Engineer: The target is a stress-response A/B barrel domain-containing protein from Actinomycetes, and the binder is an antibody Fv.

Target: MLRHVVLFKLNPGVDWDDPRVQRAEAATRNHPRHIAEILSWECGRNTADRPIAYDFALCGTFSDADAVNRYLRHPDHVSGVDLWRAIATWVVVDYEVAA

Starting design: VH: QVQLVQSGAEVKKPGASVKVSCKGSGYTLVGDQWHWVRQAPGQRLEWIGEIGEHNGGTKYNQKFKGRVTLTVDISASTAYMELSSLRSEDTAVYYCARDLYDARTSRFDTIWGQGTLVTVSS VL: DVVMTQSPLSLPVTPGEPASISCRSSQSLREVNGKAFLNWYLQKPGQSPQLLIYGTSNRGSGVPDRFSGSGSGTDFTLKISRVEAEDVGVYYCMQSDKVPHTFGQGTKVEIK

Predicted complex (target, then binder):
């Protein structure tokens, strides 16, 4: 199984009260309702008071790399990426987890 | 406070069309999908379809294929359901609904409109 | 279509006593985080439906903790630990895993 982790950093001057951020967050939290490849899904806003902290995280689990690729191409995911691209940058790690 | 307010009751003849509107208020809403559900007298709830606010993507119950059209006017916060070629068995209360995410509580809620009675009779 | 079957269809209750409603799907429902896409709604007399439970076991906003949901695969249950007079109405389960989304027949809960 693969664990997919994405950390988002809001662009300078963008905060949680921006309607665009709220819209992007909701789209990400809703991906499991539309994307069958997602086996587990967790999202959260940062609560750490540290200079190195990012602002929002998602953590998903997929059966394999082919499932991740189908997720990445899914129209719902593509729409979500477009929402985030306007307000944030992000970093990604995928790693194997024991079944 | 979030509310969904639907257009008023309608009486139609067989073969006509009806367009029901559903206006959301409490504009800080962060939602994904608009759903339409109907309930014929004495019957269970029946899902008609859904439309995505941001991508305009639609999913329809195949039972209504070719007769139902869902649209959204984002600027007016209003969803529409149009049902054509009406039959007597389409007599029902029609509901709109929205699933909403509350970021403070990390919970979903579903807000329902008050319902619109559509009566189809000769 | 996924057929949702509720049992019982009529449930007379005495206030203060527990109640339990069963919902069975004709196909296994997809799970995320161990929870199926299965919701419960209450339609009180003369009102629109209202959400009670989403994702098998998550209470909707403002829903009292006397309501709980459970289940997996094809078998799901709504429990009310102590029924109150305001709990009367028709209870529906609904699956939102497969299109079309489908509801059970409803369970009418009423005070005996």
């Amino acid at each position: 199984m693969l664990r997919h982790v994405v950390l988002f950093k809001l662009n300078p001057g963008v905060d949680w009260d921006d309607p665009r951020v709220q819209r992007a967050e909701a789209a990400t939290r809703n991906h499991p309702r539309h994307i069958a490849e997602i086996l587990s899904w967790e999202c959260g806003r940062n609560t750490a008071d540290r200079p190195i902290a990012y602002d929002f995280a998602l953590c998903g689990t997929f059966s394999d790399a082919d499932a991740v690729n189908r997720y990445l191409r899914h129209p719902d995911h593509v729409s979500g990426v477009d929402l985030w691209r306007a307000i944030a940058t992000w970093v990604v790690v995928d790693y194997e987890v024991a079944a | 406070q979030v509310q969904l307010v639907q257009s008023g009751a309608e009486v139609k003849k067989p073969g006509a069309s009806v367009k029901v509107s559903c206006k959301g208020s409490g504009y800080t809403l962060v939602g994904d999908q608009w759903h339409w559900v109907r309930q014929a007298p004495g019957q269970r709830l029946e899902w008609i379809g859904e439309i995505g606010e941001h991508n305009g993507g639609t999913k329809y119950n195949q039972k209504f294929k070719g007769r139902v059209t869902l649209t959204v006017d984002i600027s007016a916060s209003t969803a529409y359901m149009e049902l054509s070629s009406l039959r007597s068995e389409d007599t029902a209360v029609y509901y709109c609904a929205r699933d909403l995410y509350d970021a403070r509580t990390s919970r979903f809620d579903t807000i329902w409109g008050q319902g619109t009675l559509v009566t189809v009779s000769s | 279509d996924v057929v949702m079957t509720q049992s019982p269809l009529s449930l007379p209750v005495t206030p203060g006593e527990p109640a339990s409603i069963s919902c069975r799907s004709s196909q296994s429902l997809r799970e995320v985080n161990g929870k199926a896409f299965l919701n419960w709604y209450l339609q009180k007399p003369g009102q629109s439906p209202q959400l009670l439970i989403y994702g098998t076991s998550n209470r909707g906003s403002g829903v009292p903790d006397r309501f709980s949901g459970s289940g997996s695969g094809t078998d799901f249950t709504l429990k009310i630990s102590r029924v109150e007079a305001e709990d009367v109405g028709v209870y529906y389960c609904m699956q939102s895993d497969k299109v079309p989304h489908t509801f059970g027949q409803g369970t009418k809960v009423e005070i005996k």

How does the Fv sit?

Analyst: All structures and binding effects here are computed, not measured. HC and LC mark the antibody's heavy and light chains, unprefixed residues are the target's, and numbering runs sequentially along each chain.

The heavy chain lies along a helical stretch. HC Val30 touches Gln22 and Ala26, HC Tyr101 hydrogen-bonds to Arg29, HC Gln33 bonds to His34, and HC Asp99 forms a salt bridge with Arg33. The first light-chain loop covers Pro32 and reaches the strand from Leu39 to Trp41.

Engineer: What happens with tyrosine in place of HC Trp34 and glutamine in place of LC Glu31?

Analyst: The tryptophan has no lasting target contact, and the glutamate only grazes Leu39. Predicted binding is greatly reduced, and no reliable pose emerges. Those sparse contacts don't explain the loss.

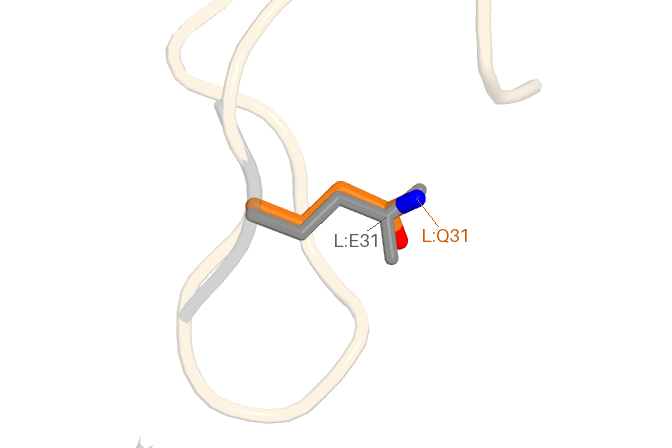
Glutamine (orange) in place of LC Glu31 (gray), with no target residue (blue in close-ups) near enough to draw. These views use one predicted model apiece and draw its polar contacts as dashes; the discussion ignores those that don't recur across predictions.

Engineer: What about glutamate in place of HC Asp99 and leucine in place of LC Ser96?

Analyst: The aspartate pairs with Arg33, while the serine has no steady partner. Predicted affinity increases, making this the running best. HC Glu99 keeps the salt bridge and LC Leu96 rests against Arg33. HC Glu50 also pairs with that arginine, and HC Asp32 bonds to Asn30. Surrounding Arg33 with both negative charge and nonpolar surface probably helps, though neither change can be credited alone.

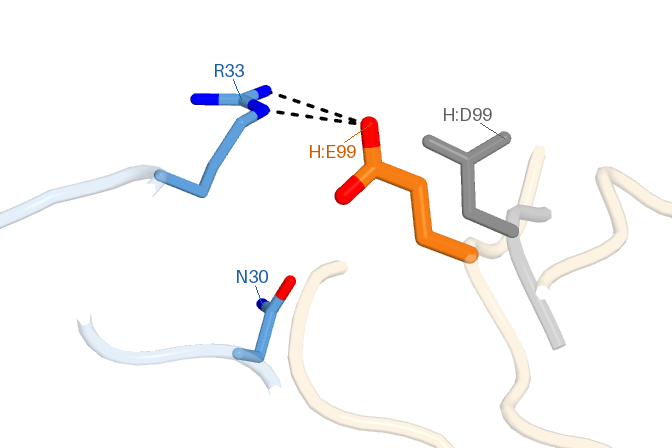
Glutamate in place of HC Asp99, with target Asn30 and Arg33.

Engineer: Keeping those, suppose we put histidine in place of HC Asp32 and glutamine in place of HC Ser106.

Analyst: The aspartate bonds to Asn30 but sits near the similarly charged Asp76; the serine makes no stable contact. The modelled interface improves, and both changes carry forward. HC His32 bonds to and lies against Asn30, while HC Gln106 bonds to Arg29 and touches Arg45. HC Tyr101 also gains Glu25, though LC Asn33 loses its backbone bond to Leu39. Less repulsion and a wider polar network are plausible reasons.

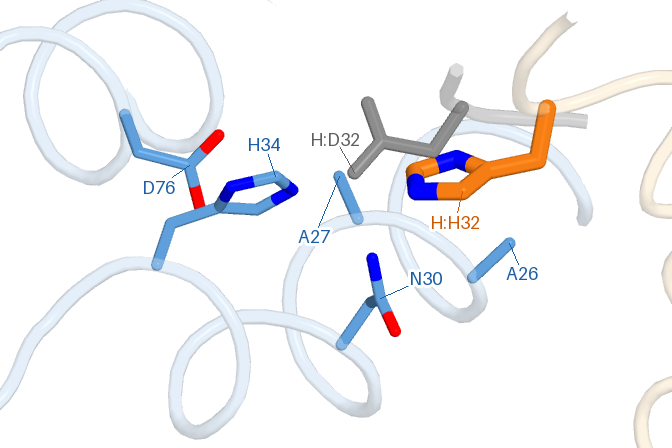
Histidine in place of HC Asp32, near target Asn30, His34 and Asp76.

Engineer: And methionine in place of HC Ala103, with tyrosine in place of LC Arg30?

Analyst: The alanine touches Gln22 and bonds through its backbone to Arg45. The arginine bonds to the Pro32 backbone and touches Ala36. This pair is expected to reduce affinity sharply. With no trustworthy pose, crowding near Gln22 and loss of the Pro32 bond are only possibilities.

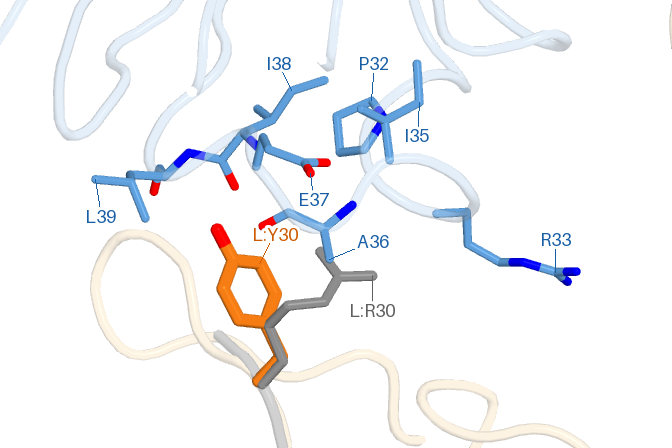
Tyrosine in place of LC Arg30, overlaid on the earlier pose beside target Pro32 and Ala36.

Engineer: How about tyrosine in place of HC Gln106, with glutamine in place of LC Glu31?

Analyst: HC Gln106 bonds to Arg29 and lies against it and Arg45; LC Glu31 brushes Leu39. Predicted affinity decreases. The tyrosine still touches both arginines, but the hydrogen bond goes, as does the one from HC Ala103 to Arg45. LC Gln31 still brushes Leu39. The missing bonds may explain the decline, although the changes aren't separated.

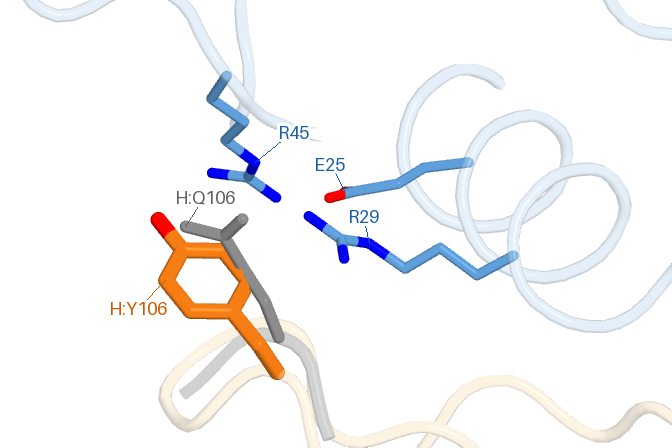
Tyrosine in place of HC Gln106, with target Glu25, Arg29 and Arg45.

Engineer: What does isoleucine in place of HC Phe108 do, alongside proline in place of LC Phe37?

Analyst: The heavy-chain ring covers Ala26, Arg29 and Asn30, and the light-chain ring covers Pro32 and Arg33. The modelled interface deteriorates badly. Neither replacement holds a contact, and HC Tyr101 loses Glu25 and Ala26. Despite some gains elsewhere, the smaller side chains apparently cannot fill the space the rings occupied.

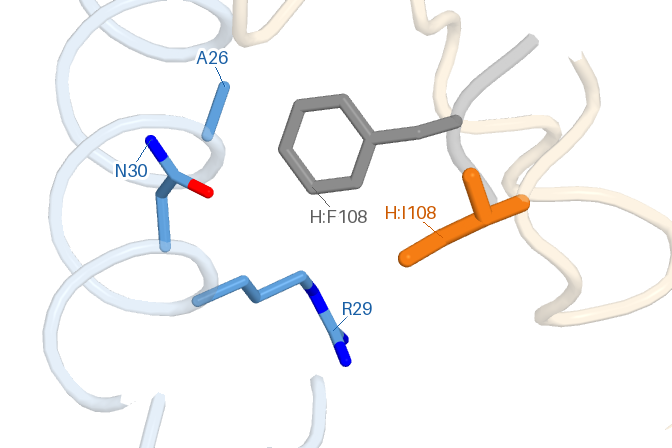
Isoleucine in place of HC Phe108, with target Ala26, Arg29 and Asn30.

Engineer: Consider serine in place of HC His35 and arginine in place of HC His54.

Analyst: The first histidine skims Arg33, and the second leans on Leu83. Predicted binding is much reduced. HC Arg54 keeps Leu83 and adds a hydrogen bond to Ser79, but HC Ser35 has no steady contact, and HC Ala103 and HC Gln106 lose their holds on Arg45. The pair may unsettle the third heavy-chain loop.

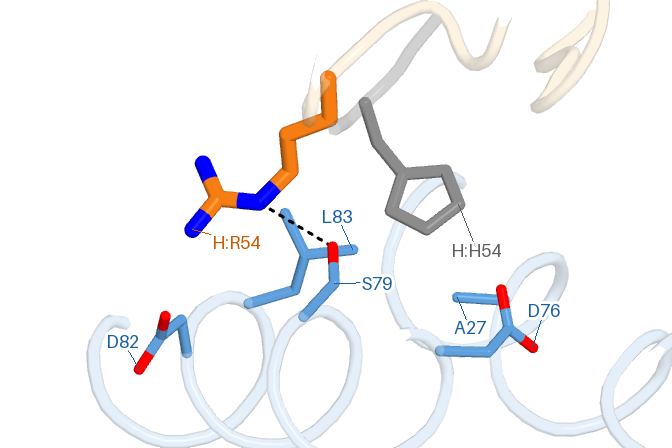
Arginine in place of HC His54, near target Ser79 and Leu83.

Engineer: What of leucine in place of HC His32 and isoleucine in place of LC Val32?

Analyst: The histidine bonds to Asn30, and the valine touches Pro32 and Ser40. These changes are expected to enhance affinity, and the design becomes the running best. HC Leu32 sits against Ala26 and Asn30, while HC Gln33 now supplies a hydrogen bond to Asn30. LC Ile32 meets Pro32, Ile38 and Leu39. Together they probably match the nonpolar surface better while leaving Asn30 a polar partner.

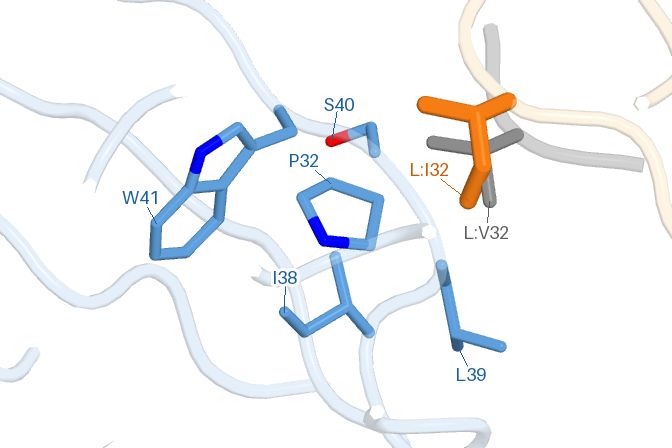
Isoleucine in place of LC Val32, beside target Pro32, Ile38 and Leu39.

Engineer: On that background, how does tyrosine in place of HC Trp34 fare with glutamine in place of LC Glu31?

Analyst: Again the tryptophan lacks a steady contact and the glutamate grazes Leu39. This time predicted binding is essentially unchanged, so the running best stays. The replacements engage the target as little as the originals, and LC Ile32 adds Ser40. The pair's earlier cost seems to depend on the surrounding sequence.

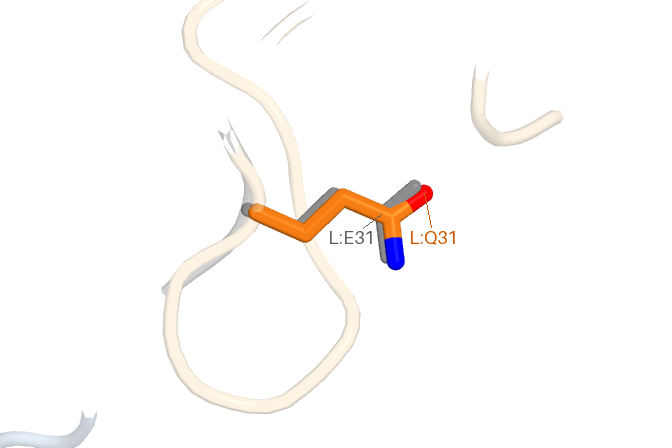
Glutamine in place of LC Glu31, with no target residue close enough to show.

Engineer: And leucine in place of HC Gly52, again with glutamine in place of LC Glu31?

Analyst: The glycine has no regular partner, and the glutamate just reaches Leu39. Predicted affinity holds about level, and neither change is kept. HC Leu52 touches His34, LC Gln31 remains peripheral, and LC Ile32 adds Ser40 and Trp41. The extra contacts apparently bring little net benefit.

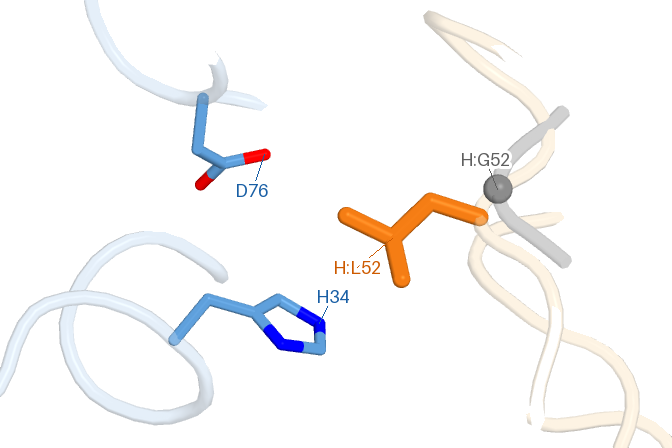
Leucine in place of HC Gly52, with target His34 and Asp76.

Engineer: What follows from lysine in place of HC Gln33 and methionine in place of LC Ile32?

Analyst: The glutamine bonds to both Asn30 and His34; the isoleucine contacts Pro32, Ile38 and Leu39. Predicted affinity decreases steeply. The lysine keeps only the His34 bond and brings positive charge near Arg33, while HC Lys59 loses its own bond to His34. The methionine trades Leu39 for Ser40 and Trp41. Repulsion and lost hydrogen bonds likely contribute.

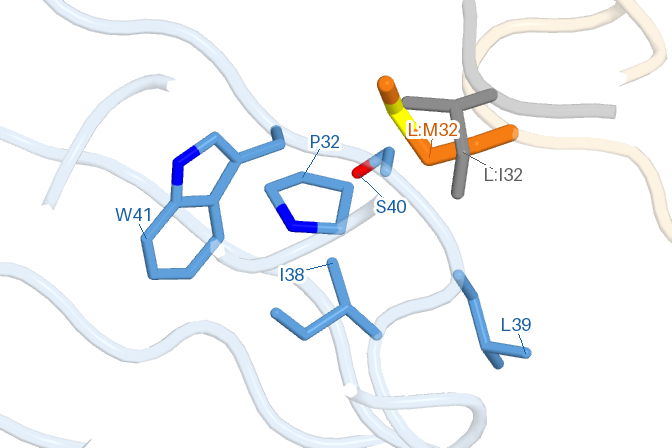
Methionine in place of LC Ile32, with target Pro32 and Ile38 through Trp41.

Engineer: Suppose we take methionine in place of LC Asn33 and aspartate in place of LC Leu96.

Analyst: The asparagine bonds to the Trp41 backbone, and the leucine rests on Arg33. The modelled interface deteriorates severely, even though the aspartate forms a salt bridge with Arg33. The methionine touches Trp41 and Glu42 without the backbone bond. That loss may matter, as may placing another acid by an arginine already paired with HC Glu99.

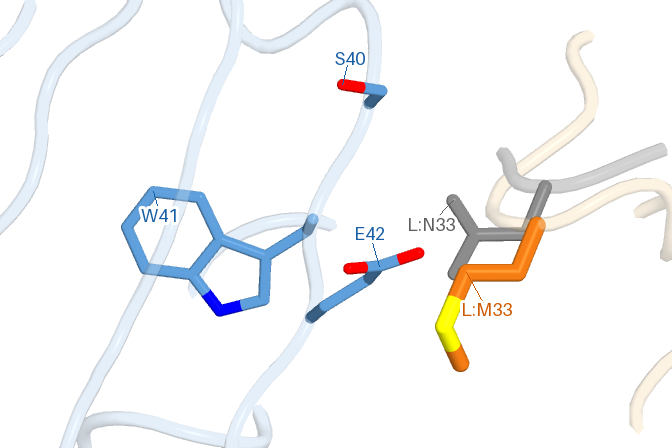
Methionine in place of LC Asn33, with target Ser40, Trp41 and Glu42.

Engineer: How about tryptophan in place of LC Arg30 and glutamine in place of LC Leu96?

Analyst: The arginine bonds to the Pro32 backbone, while the leucine flanks Arg33. Predicted binding is reduced. The tryptophan lies against Leu39 instead, and the glutamine still touches Arg33. Giving up the backbone bond, the nonpolar neighbour for Arg33, or both could account for it.

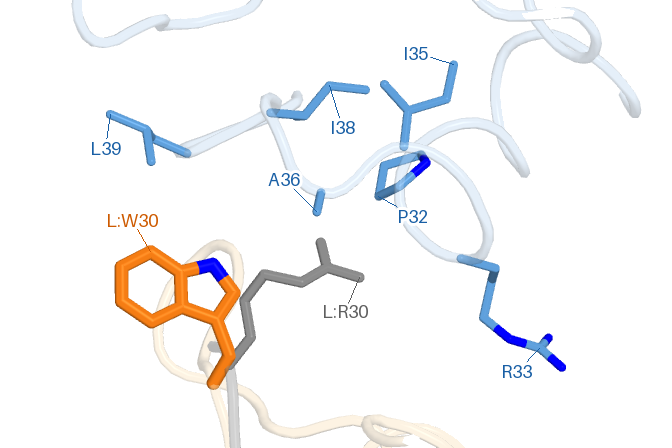
Tryptophan in place of LC Arg30, near target Pro32 and Leu39.

Engineer: And asparagine in place of HC Tyr101, with tyrosine in place of LC Leu96?

Analyst: HC Tyr101 bonds to Glu25 and Arg29 and covers Ala26; the leucine contacts Arg33. The combination is expected to reduce affinity greatly, and its pose is too uncertain to read. Asparagine is probably too short to do the ring's work, and the new tyrosine might crowd Arg33.

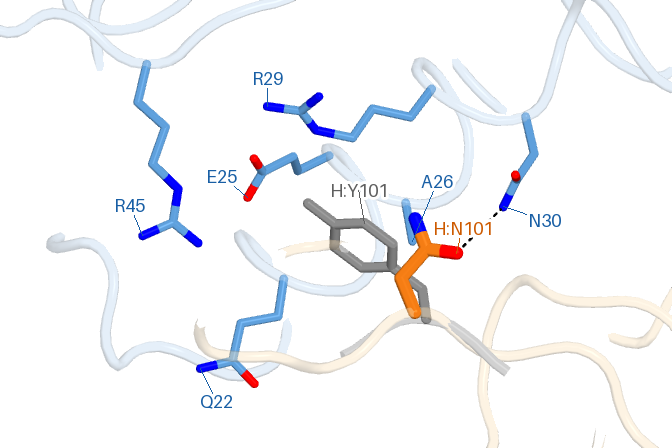
Asparagine in place of HC Tyr101, with target Glu25, Ala26 and Arg29.

Engineer: What about asparagine in place of HC Gln33 and phenylalanine in place of LC Asn33?

Analyst: HC Gln33 links Asn30 and His34, and LC Asn33 bonds to the Trp41 backbone. Predicted affinity decreases. The shorter heavy-chain amide reaches only His34. The phenylalanine touches Trp41 and Glu42, but its ring cannot supply the hydrogen bond. New bonds from HC Asn55 to Asp76 and HC Lys59 to the Arg33 backbone seem not to compensate.

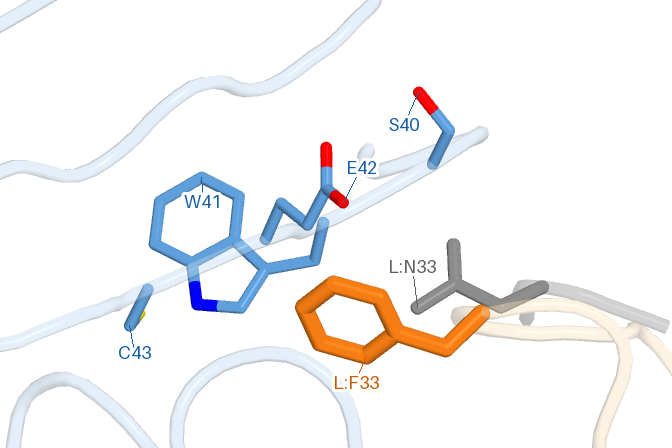
Phenylalanine in place of LC Asn33, beside target Trp41 and Glu42.

Engineer: What comes of serine in place of HC Ala103 and lysine in place of HC Arg107?

Analyst: The alanine touches Gln22 and its backbone bonds to Arg45; HC Arg107 has no persistent contact. Predicted binding is about unchanged, leaving the running best as it is. The serine preserves both contacts and adds a bond to Arg45, while the lysine stays unengaged. The new bond may only repay the cost of displacing water.

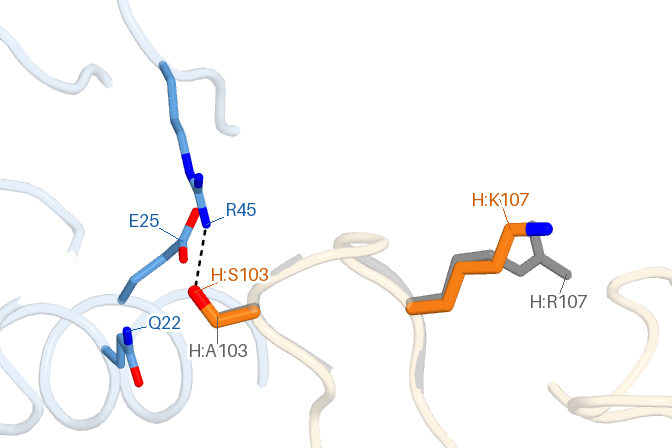
Serine in place of HC Ala103 and lysine in place of HC Arg107, with target Gln22, Glu25 and Arg45.

Engineer: Which design is best overall?

Analyst: The one carrying HC Leu32, HC Glu99, HC Gln106, LC Ile32 and LC Leu96. Its predicted binding is greatly improved over the start, and its interface is modelled with confidence.

Final design: VH: QVQLVQSGAEVKKPGASVKVSCKGSGYTLVGLQWHWVRQAPGQRLEWIGEIGEHNGGTKYNQKFKGRVTLTVDISASTAYMELSSLRSEDTAVYYCARELYDARTQRFDTIWGQGTLVTVSS VL: DVVMTQSPLSLPVTPGEPASISCRSSQSLREINGKAFLNWYLQKPGQSPQLLIYGTSNRGSGVPDRFSGSGSGTDFTLKISRVEAEDVGVYYCMQLDKVPHTFGQGTKVEIK

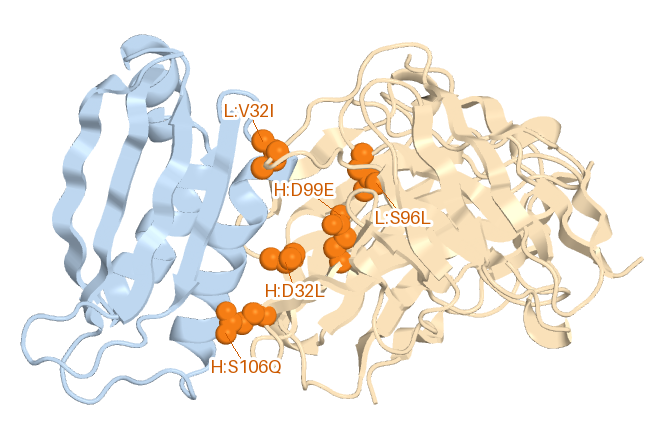
The whole final complex, with the target pale blue, the binder pale orange and side chains differing from the start as orange spheres.

Engineer: So what does this target want from a binder?

Analyst: The changes come in pairs, so individual preferences are inferences. Around Arg33, the predictions favor an acid at HC Glu99 with nonpolar support from LC Leu96 and LC Phe37. From Glu25 to His34, they favor the rings of HC Tyr101 and HC Phe108, uncharged packing from HC Leu32, and long hydrogen-bonding amides at HC Gln33 and HC Gln106. Near Pro32 and the strand, they favor hydrophobic LC Ile32, with LC Arg30 and LC Asn33 bonding to the target's backbone. A small residue, alanine or serine, suits HC position 103.

They argue against positive charge beside Arg33, an acid near Asp76, shrinking the interface rings, and trading hydrogen bonds for bulk.